Changing a nanobody against a DUF3862 domain-containing protein

The target is a DUF3862 domain-containing protein from Paenibacillus.

Target sequence: MESPSGNTGSAEKVEITKEKYDKINNGMTYKEIIKIVGGKGETITETGEEGSDLHGIGVMYRGKGEVGASATFIFVGDKLQAKSQFGLQ

Starting nanobody, the binder, numbered sequentially along the chain: QVQLQESGGGLVQAGGSLRLSCAASGRTFLILLMGWFRQAPGKEREFVAAVNWYDGSTYYADSVKGRFTISRDNAKNTVFLQMNSLKPEDTAVYYCAGNLDLTPDGKADKVDYWGKGTQVTVSS

All structures and binding outcomes here are predictions, with no affinity measurements behind them.

The first round makes Met34Thr in the binder's CDR1, for a predicted gain. Neither side chain touches the target steadily. However, binder Phe29 now packs against target Thr45, Thr47 and Gly56, while binder Leu100 loses a backbone hydrogen bond to target Ser84. The smaller residue may let CDR1 settle differently. This design becomes the parent, the best so far and the base for further changes.

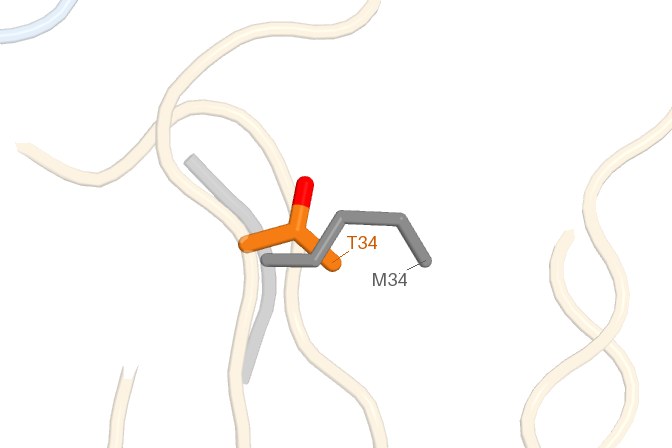
Met34Thr, with no target residue near enough to draw; close-ups show old side chains in gray, new ones in orange and target residues in blue. Each close-up shows one of several predicted models, with close polar atoms joined by dashes; the text goes by what most predictions agree on, which may be fewer bonds.

Next comes Asn52His+Pro104Gly, and computed binding goes up sharply. In CDR2, Asn52 only grazed target Thr72, whereas the histidine ring hydrogen-bonds to it and packs against both it and target Met60. In CDR3, Pro104 rested on target Gly87, and the more flexible glycine makes only light contact. Histidine's mix of ring surface and polar atoms is the more visible explanation, but neither change is tested alone. Both enter the parent.

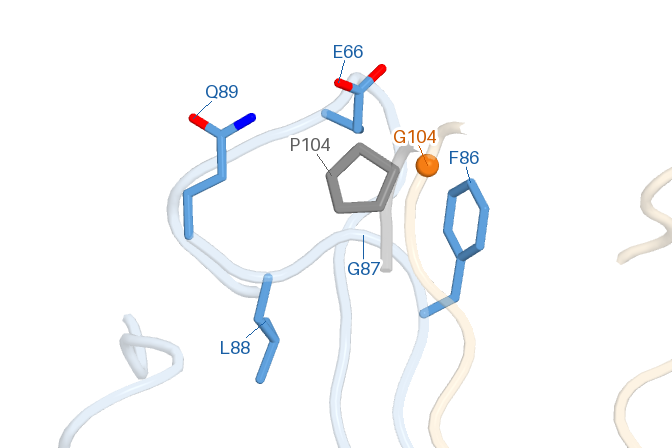
Pro104Gly beside target Glu66, Phe86 and Gly87.

His52Gln+Asn99Val+Leu102Tyr brings a large predicted loss. The variant cannot be placed reliably on the target, so only the old contacts offer clues. Binder Asn99 was peripheral, but His52 held target Thr72, and Leu102 packed on target Phe86 while pairing its backbone with Gln85 and Gly87. Removing the histidine ring or crowding that pairing with tyrosine could be responsible. The parent stays.

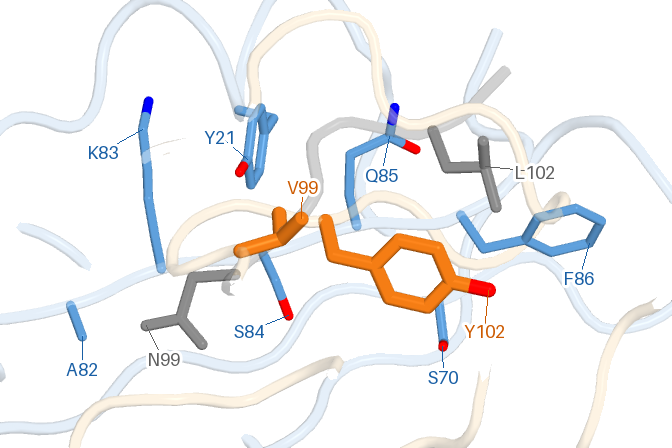
Leu102Tyr and Asn99Val laid onto the parent's pose, near target Tyr21 and Ala82 through Phe86.

With Tyr54Phe+Thr103Val, the predicted effect is negative. Each change gives up a hydroxyl. The CDR2 ring still lies on target Ile44 and Thr45 and now reaches Ile74, while Val103 in CDR3 remains at the margin. Binder Asp101 stops packing against target Gln85, but these small shifts do not clearly explain the loss. Neither change is kept.

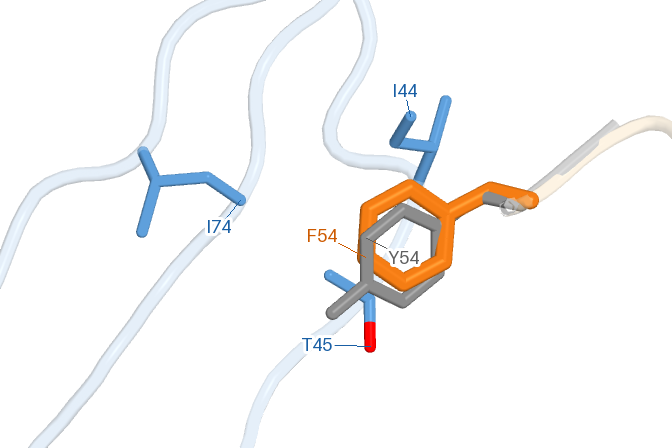
Tyr54Phe with target Ile44, Thr45 and Ile74.

Leu33Pro+His52Asp+Tyr54Phe is predicted to be very harmful, and no dependable complex emerges. The backbone of binder Leu33 had hydrogen-bonded to target Ser84; proline lacks an amide hydrogen and restricts the loop's shape. Aspartate also replaces the His52 ring with a charge beside greasy target Met60. Either could be costly, and the variant is dropped.

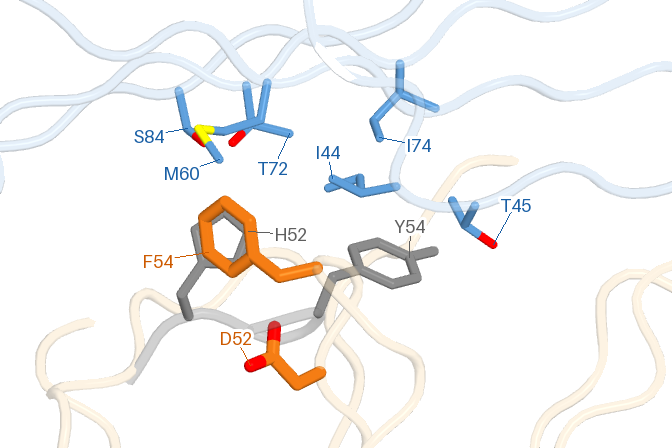
Tyr54Phe and His52Asp near target Ile44, Thr45, Met60 and Thr72.

Computed binding also goes down steeply with Ile31Gly+His52Ser, which leaves the binder's placement uncertain. Serine is probably too short to cover target Met60 and Thr72 as histidine does. Binder Ile31 had no lasting target contact, but glycine there could loosen CDR1 between Leu30 and Leu32, both of which pack on the target. The parent is retained.

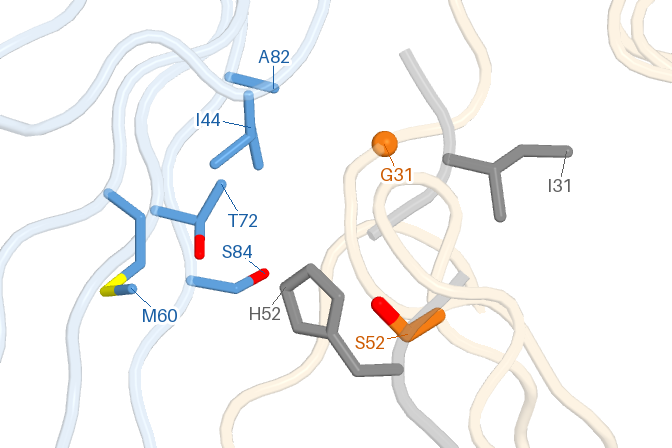
His52Ser and Ile31Gly with target Met60, Thr72, Ala82 and Ser84.

The CDR3 pair Leu100Tyr+Asp109Ser gives a large predicted loss. Tyr100 keeps the backbone pairing with target Gln85 and adds a backbone bond to Ser84, but neutral Ser109 cannot continue the salt bridge to target Lys18. Binder Asp101 and Leu102 each lose a hydrogen bond to Gln85. Binder Lys110 finds target Asp22, yet also approaches the like charge of Lys18. The polar network seems to rearrange for the worse, and the pair is discarded.

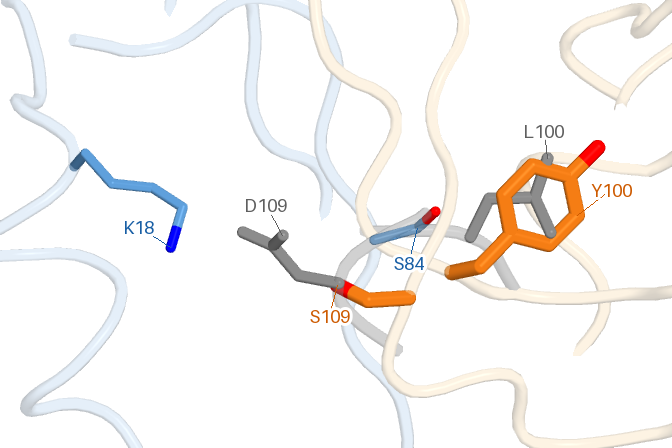
Leu100Tyr and Asp109Ser with target Lys18 and Ser84.

For Tyr54Trp+Asp55Trp+Thr103Ile, the outcome is a predicted loss. Trp54 covers the same target residues as tyrosine, Ile44 and Thr45. Trp55 adds target Ile44 to the Met60 contact that aspartate made, and Ile103 packs on target Lys18. The contacts do not account for the loss, though they show that more hydrophobic contact need not improve a design. None of the changes is adopted.

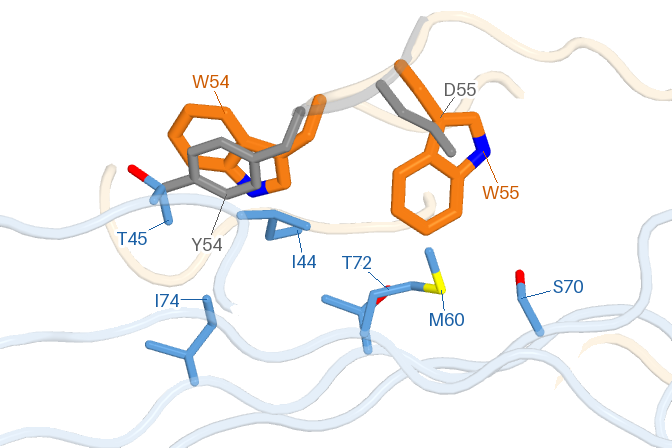
Tyr54Trp and Asp55Trp near target Ile44, Thr45 and Met60.

The predicted effect of His52Ser+Thr103Val+Asp105Tyr is strongly negative, with no trustworthy bound arrangement. In the parent, binder Thr103 only brushes the target and Asp105 makes no stable contact. Suspicion therefore falls on losing the hold of His52 on target Met60 and Thr72, although the CDR3 changes may contribute. The parent stands.

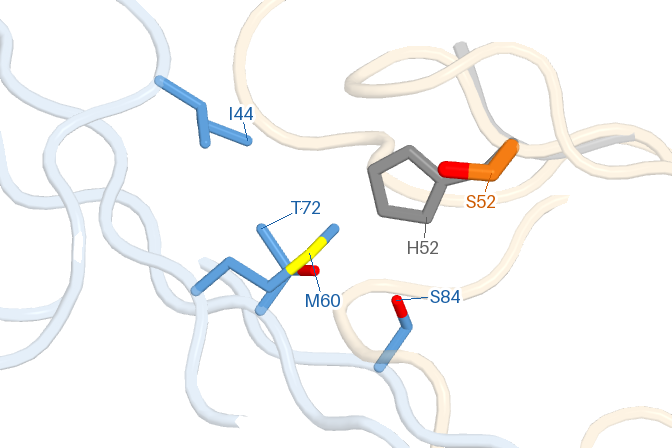
His52Ser laid onto the parent's pose, near target Met60 and Thr72.

Phe29Val+Leu33His+Tyr54Leu sends computed binding far down. Binder Phe29 had spread across target Thr45, Thr47, Gly56, Ile57, Ile74 and Val76, whereas valine just skims Ile74. Binder Leu30 loses its packing on Ile74 too. His33 still hydrogen-bonds to target Ser84, and Leu54 still lies on target Ile44 and Thr45, so the uncovered patch is the likeliest cause. It appears to need a broad side chain, and the variant is set aside.

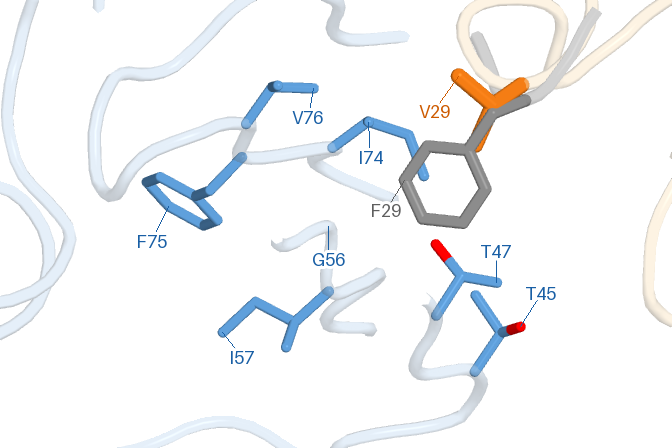
Phe29Val over target Thr45, Thr47, Gly56, Ile57, Ile74 and Val76.

Tyr54Phe+Asp55Ile+Leu102Val is predicted to be harmless, though no improvement. Val102 preserves the backbone bonds to target Gln85 and Gly87 and the packing on Phe86, as a smaller aliphatic residue reasonably might. Phe54 lets go of target Ile44 while Ile55 picks it up. Binder Leu33 and Phe47 gain contact with Phe86, and binder Phe29 slips off target Ile57. The exchanges appear to balance, and the parent is unchanged.

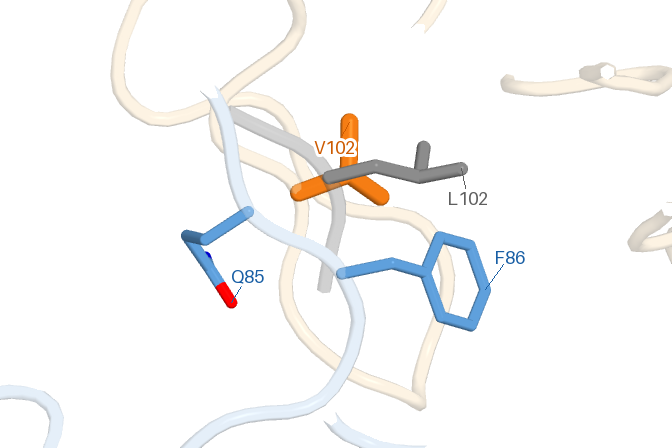
Leu102Val beside target Gln85 and Phe86.

Asp101Val, made alone in CDR3, causes a large predicted loss and leaves no reliable complex. The aspartate formed a salt bridge with target Lys18 and both hydrogen-bonded to and packed on target Gln85. Valine offers neither charge nor a side-chain hydrogen bond. It does remove a possible repulsion from target Asp22, but the favorable polar contacts seem to matter much more. Asp101 stays.

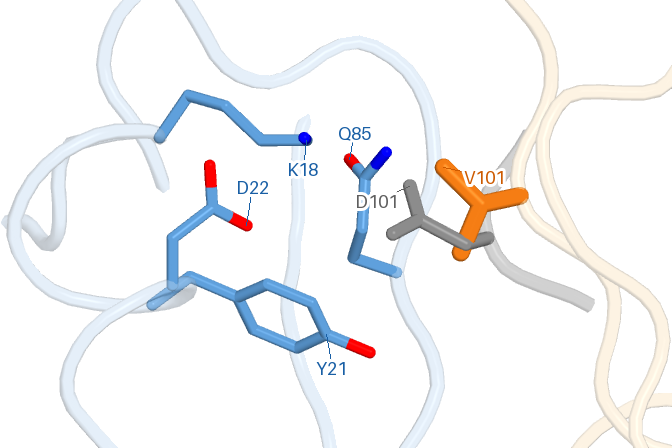
Asp101Val laid onto the parent's pose, among target Lys18, Tyr21, Asp22 and Gln85.

Thr103Asp leaves computed binding about level. Both side chains only brush target Gln85, Phe86 and Gly87, so this edge position seems able to take a charge. Binder Asp101 loses its packing on Gln85 without evident cost, suggesting that the same lost contact did not drive the Tyr54Phe+Thr103Val result. The parent keeps threonine.

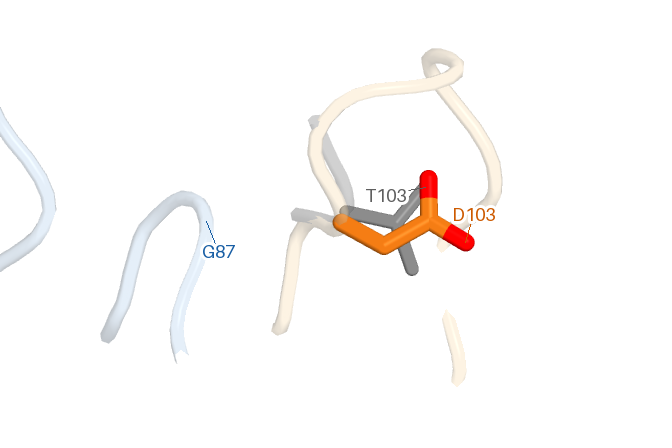
Thr103Asp next to target Gly87.

Tyr54Phe+Leu100Phe is predicted to be very harmful. Phe54 packs on target Ile44, Thr45 and Ile74, but Phe100 loses the backbone pairing with target Gln85 and bonds to Ser84 instead. Binder His52 and Leu33 also lose their hydrogen bonds to target Thr72 and Ser84, respectively. Since Phe54 appeared in a harmless combination, the ring at binder position 100 is the stronger suspect, perhaps displacing the loop. The pair is rejected.

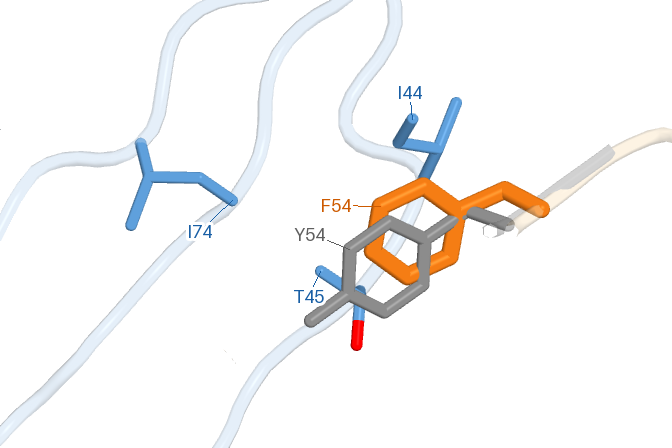
Tyr54Phe against target Ile44, Thr45 and Ile74.

With His52Asp+Gly104Pro, computed binding goes down sharply. The binder shifts, neither new residue holds a target contact, and binder Phe29 leaves target Thr45, Thr47 and Gly56. This variant undoes both earlier changes at these positions, though with aspartate in place of the original asparagine. It supports the value of His52 and Gly104 together without separating them, and both remain.

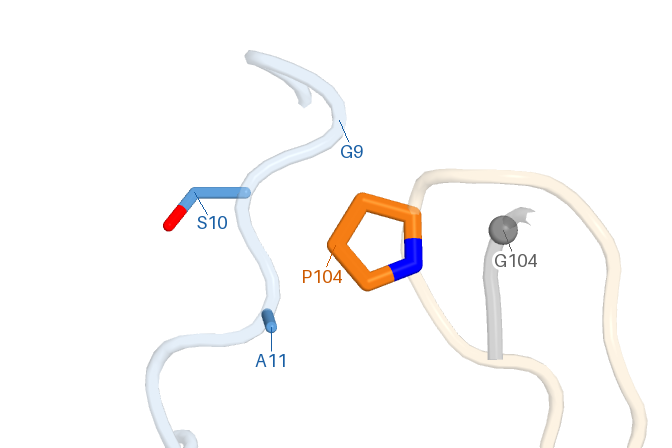
Gly104Pro with the parent laid onto the variant's pose, near target Gly9, Ser10 and Ala11.

Leu33Tyr+Tyr59Ile produces a large predicted loss. Tyr33 packs on target Phe86 but lacks leucine's backbone bond to Ser84, while Ile59 in CDR2 keeps the Phe86 contact that tyrosine made. Farther away, binder Asp101 loses its salt bridge to target Lys18. Repacking around Phe86 may move CDR3 enough to break that charge pair. The parent is kept.

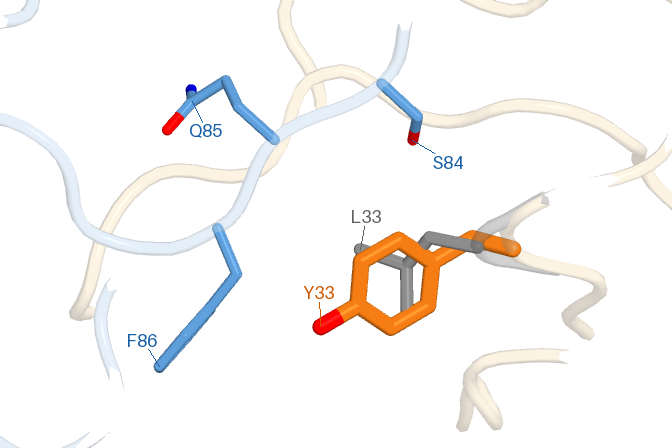
Leu33Tyr beside target Ser84, Gln85 and Phe86.

Asp55Thr+Thr103Asp+Asp105Arg is predicted to be helpful. Thr55 touches target Ile44 and Met60 lightly, where aspartate had packed on Met60. Asp103 stays marginal, Arg105 makes no steady contact, and binder Leu100 regains its backbone bond to target Ser84. The contacts explain little, since that bond also appears in losing variants. As Thr103Asp was neutral alone, the gain may come from removing a charge beside Met60 or reversing the one at binder position 105. All three changes are carried forward.

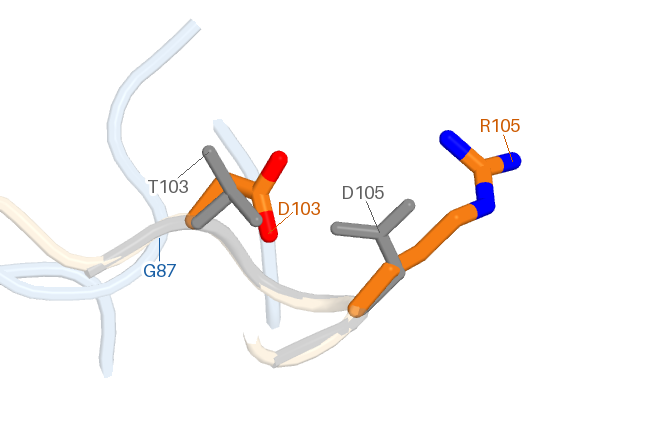
Thr103Asp and Asp105Arg near target Gly87.

That design is the best overall. It carries Met34Thr+Asn52His+Asp55Thr+Thr103Asp+Pro104Gly+Asp105Arg, with a confidently modelled interface and a large predicted gain over the start.

Final sequence: QVQLQESGGGLVQAGGSLRLSCAASGRTFLILLTGWFRQAPGKEREFVAAVHWYTGSTYYADSVKGRFTISRDNAKNTVFLQMNSLKPEDTAVYYCAGNLDLDGRGKADKVDYWGKGTQVTVSS

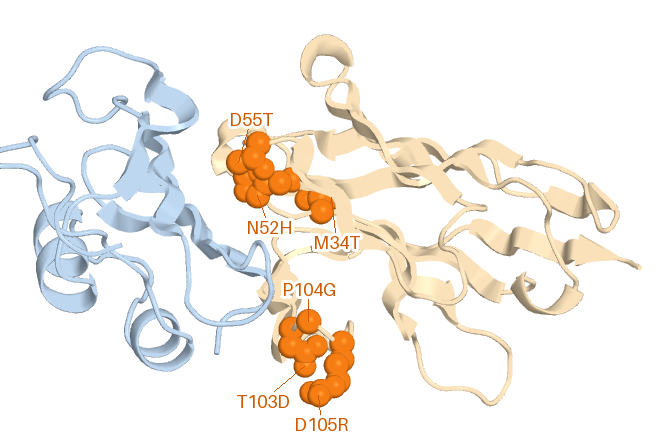
The whole final complex, with the target in pale blue, the binder in pale orange and side chains that differ from the start as orange spheres.

The predictions favor a binder that covers this target's strands with nonpolar side chains. Binder position 29 suits a broad ring such as phenylalanine, reaching from target Thr45 to Val76, with Leu30 and Leu32 alongside on target Ile74 and Ala82. Histidine at binder position 52 supplies packing and a hydrogen bond at target Thr72. Binder Tyr54 covers target Ile44 and Thr45, and binder Tyr59 meets target Phe86.

In CDR3, the predictions favor backbone pairing with target Gln85 and Gly87, using leucine at binder position 100 and leucine or valine at 102. Target Lys18 calls for acidic partners, above all binder Asp101 and probably Asp109. Binder Thr34 is favored despite making no steady contact, as is Gly104 in company with His52.

The clearest change to avoid is replacing binder Asp101 with a nonpolar residue such as valine. Shrinking Phe29, replacing His52 or Leu33, and putting an aromatic ring at binder position 100 all accompany large predicted losses, though only in combination with other changes. Added hydrophobic bulk at the margins brings no predicted benefit in the combinations tried.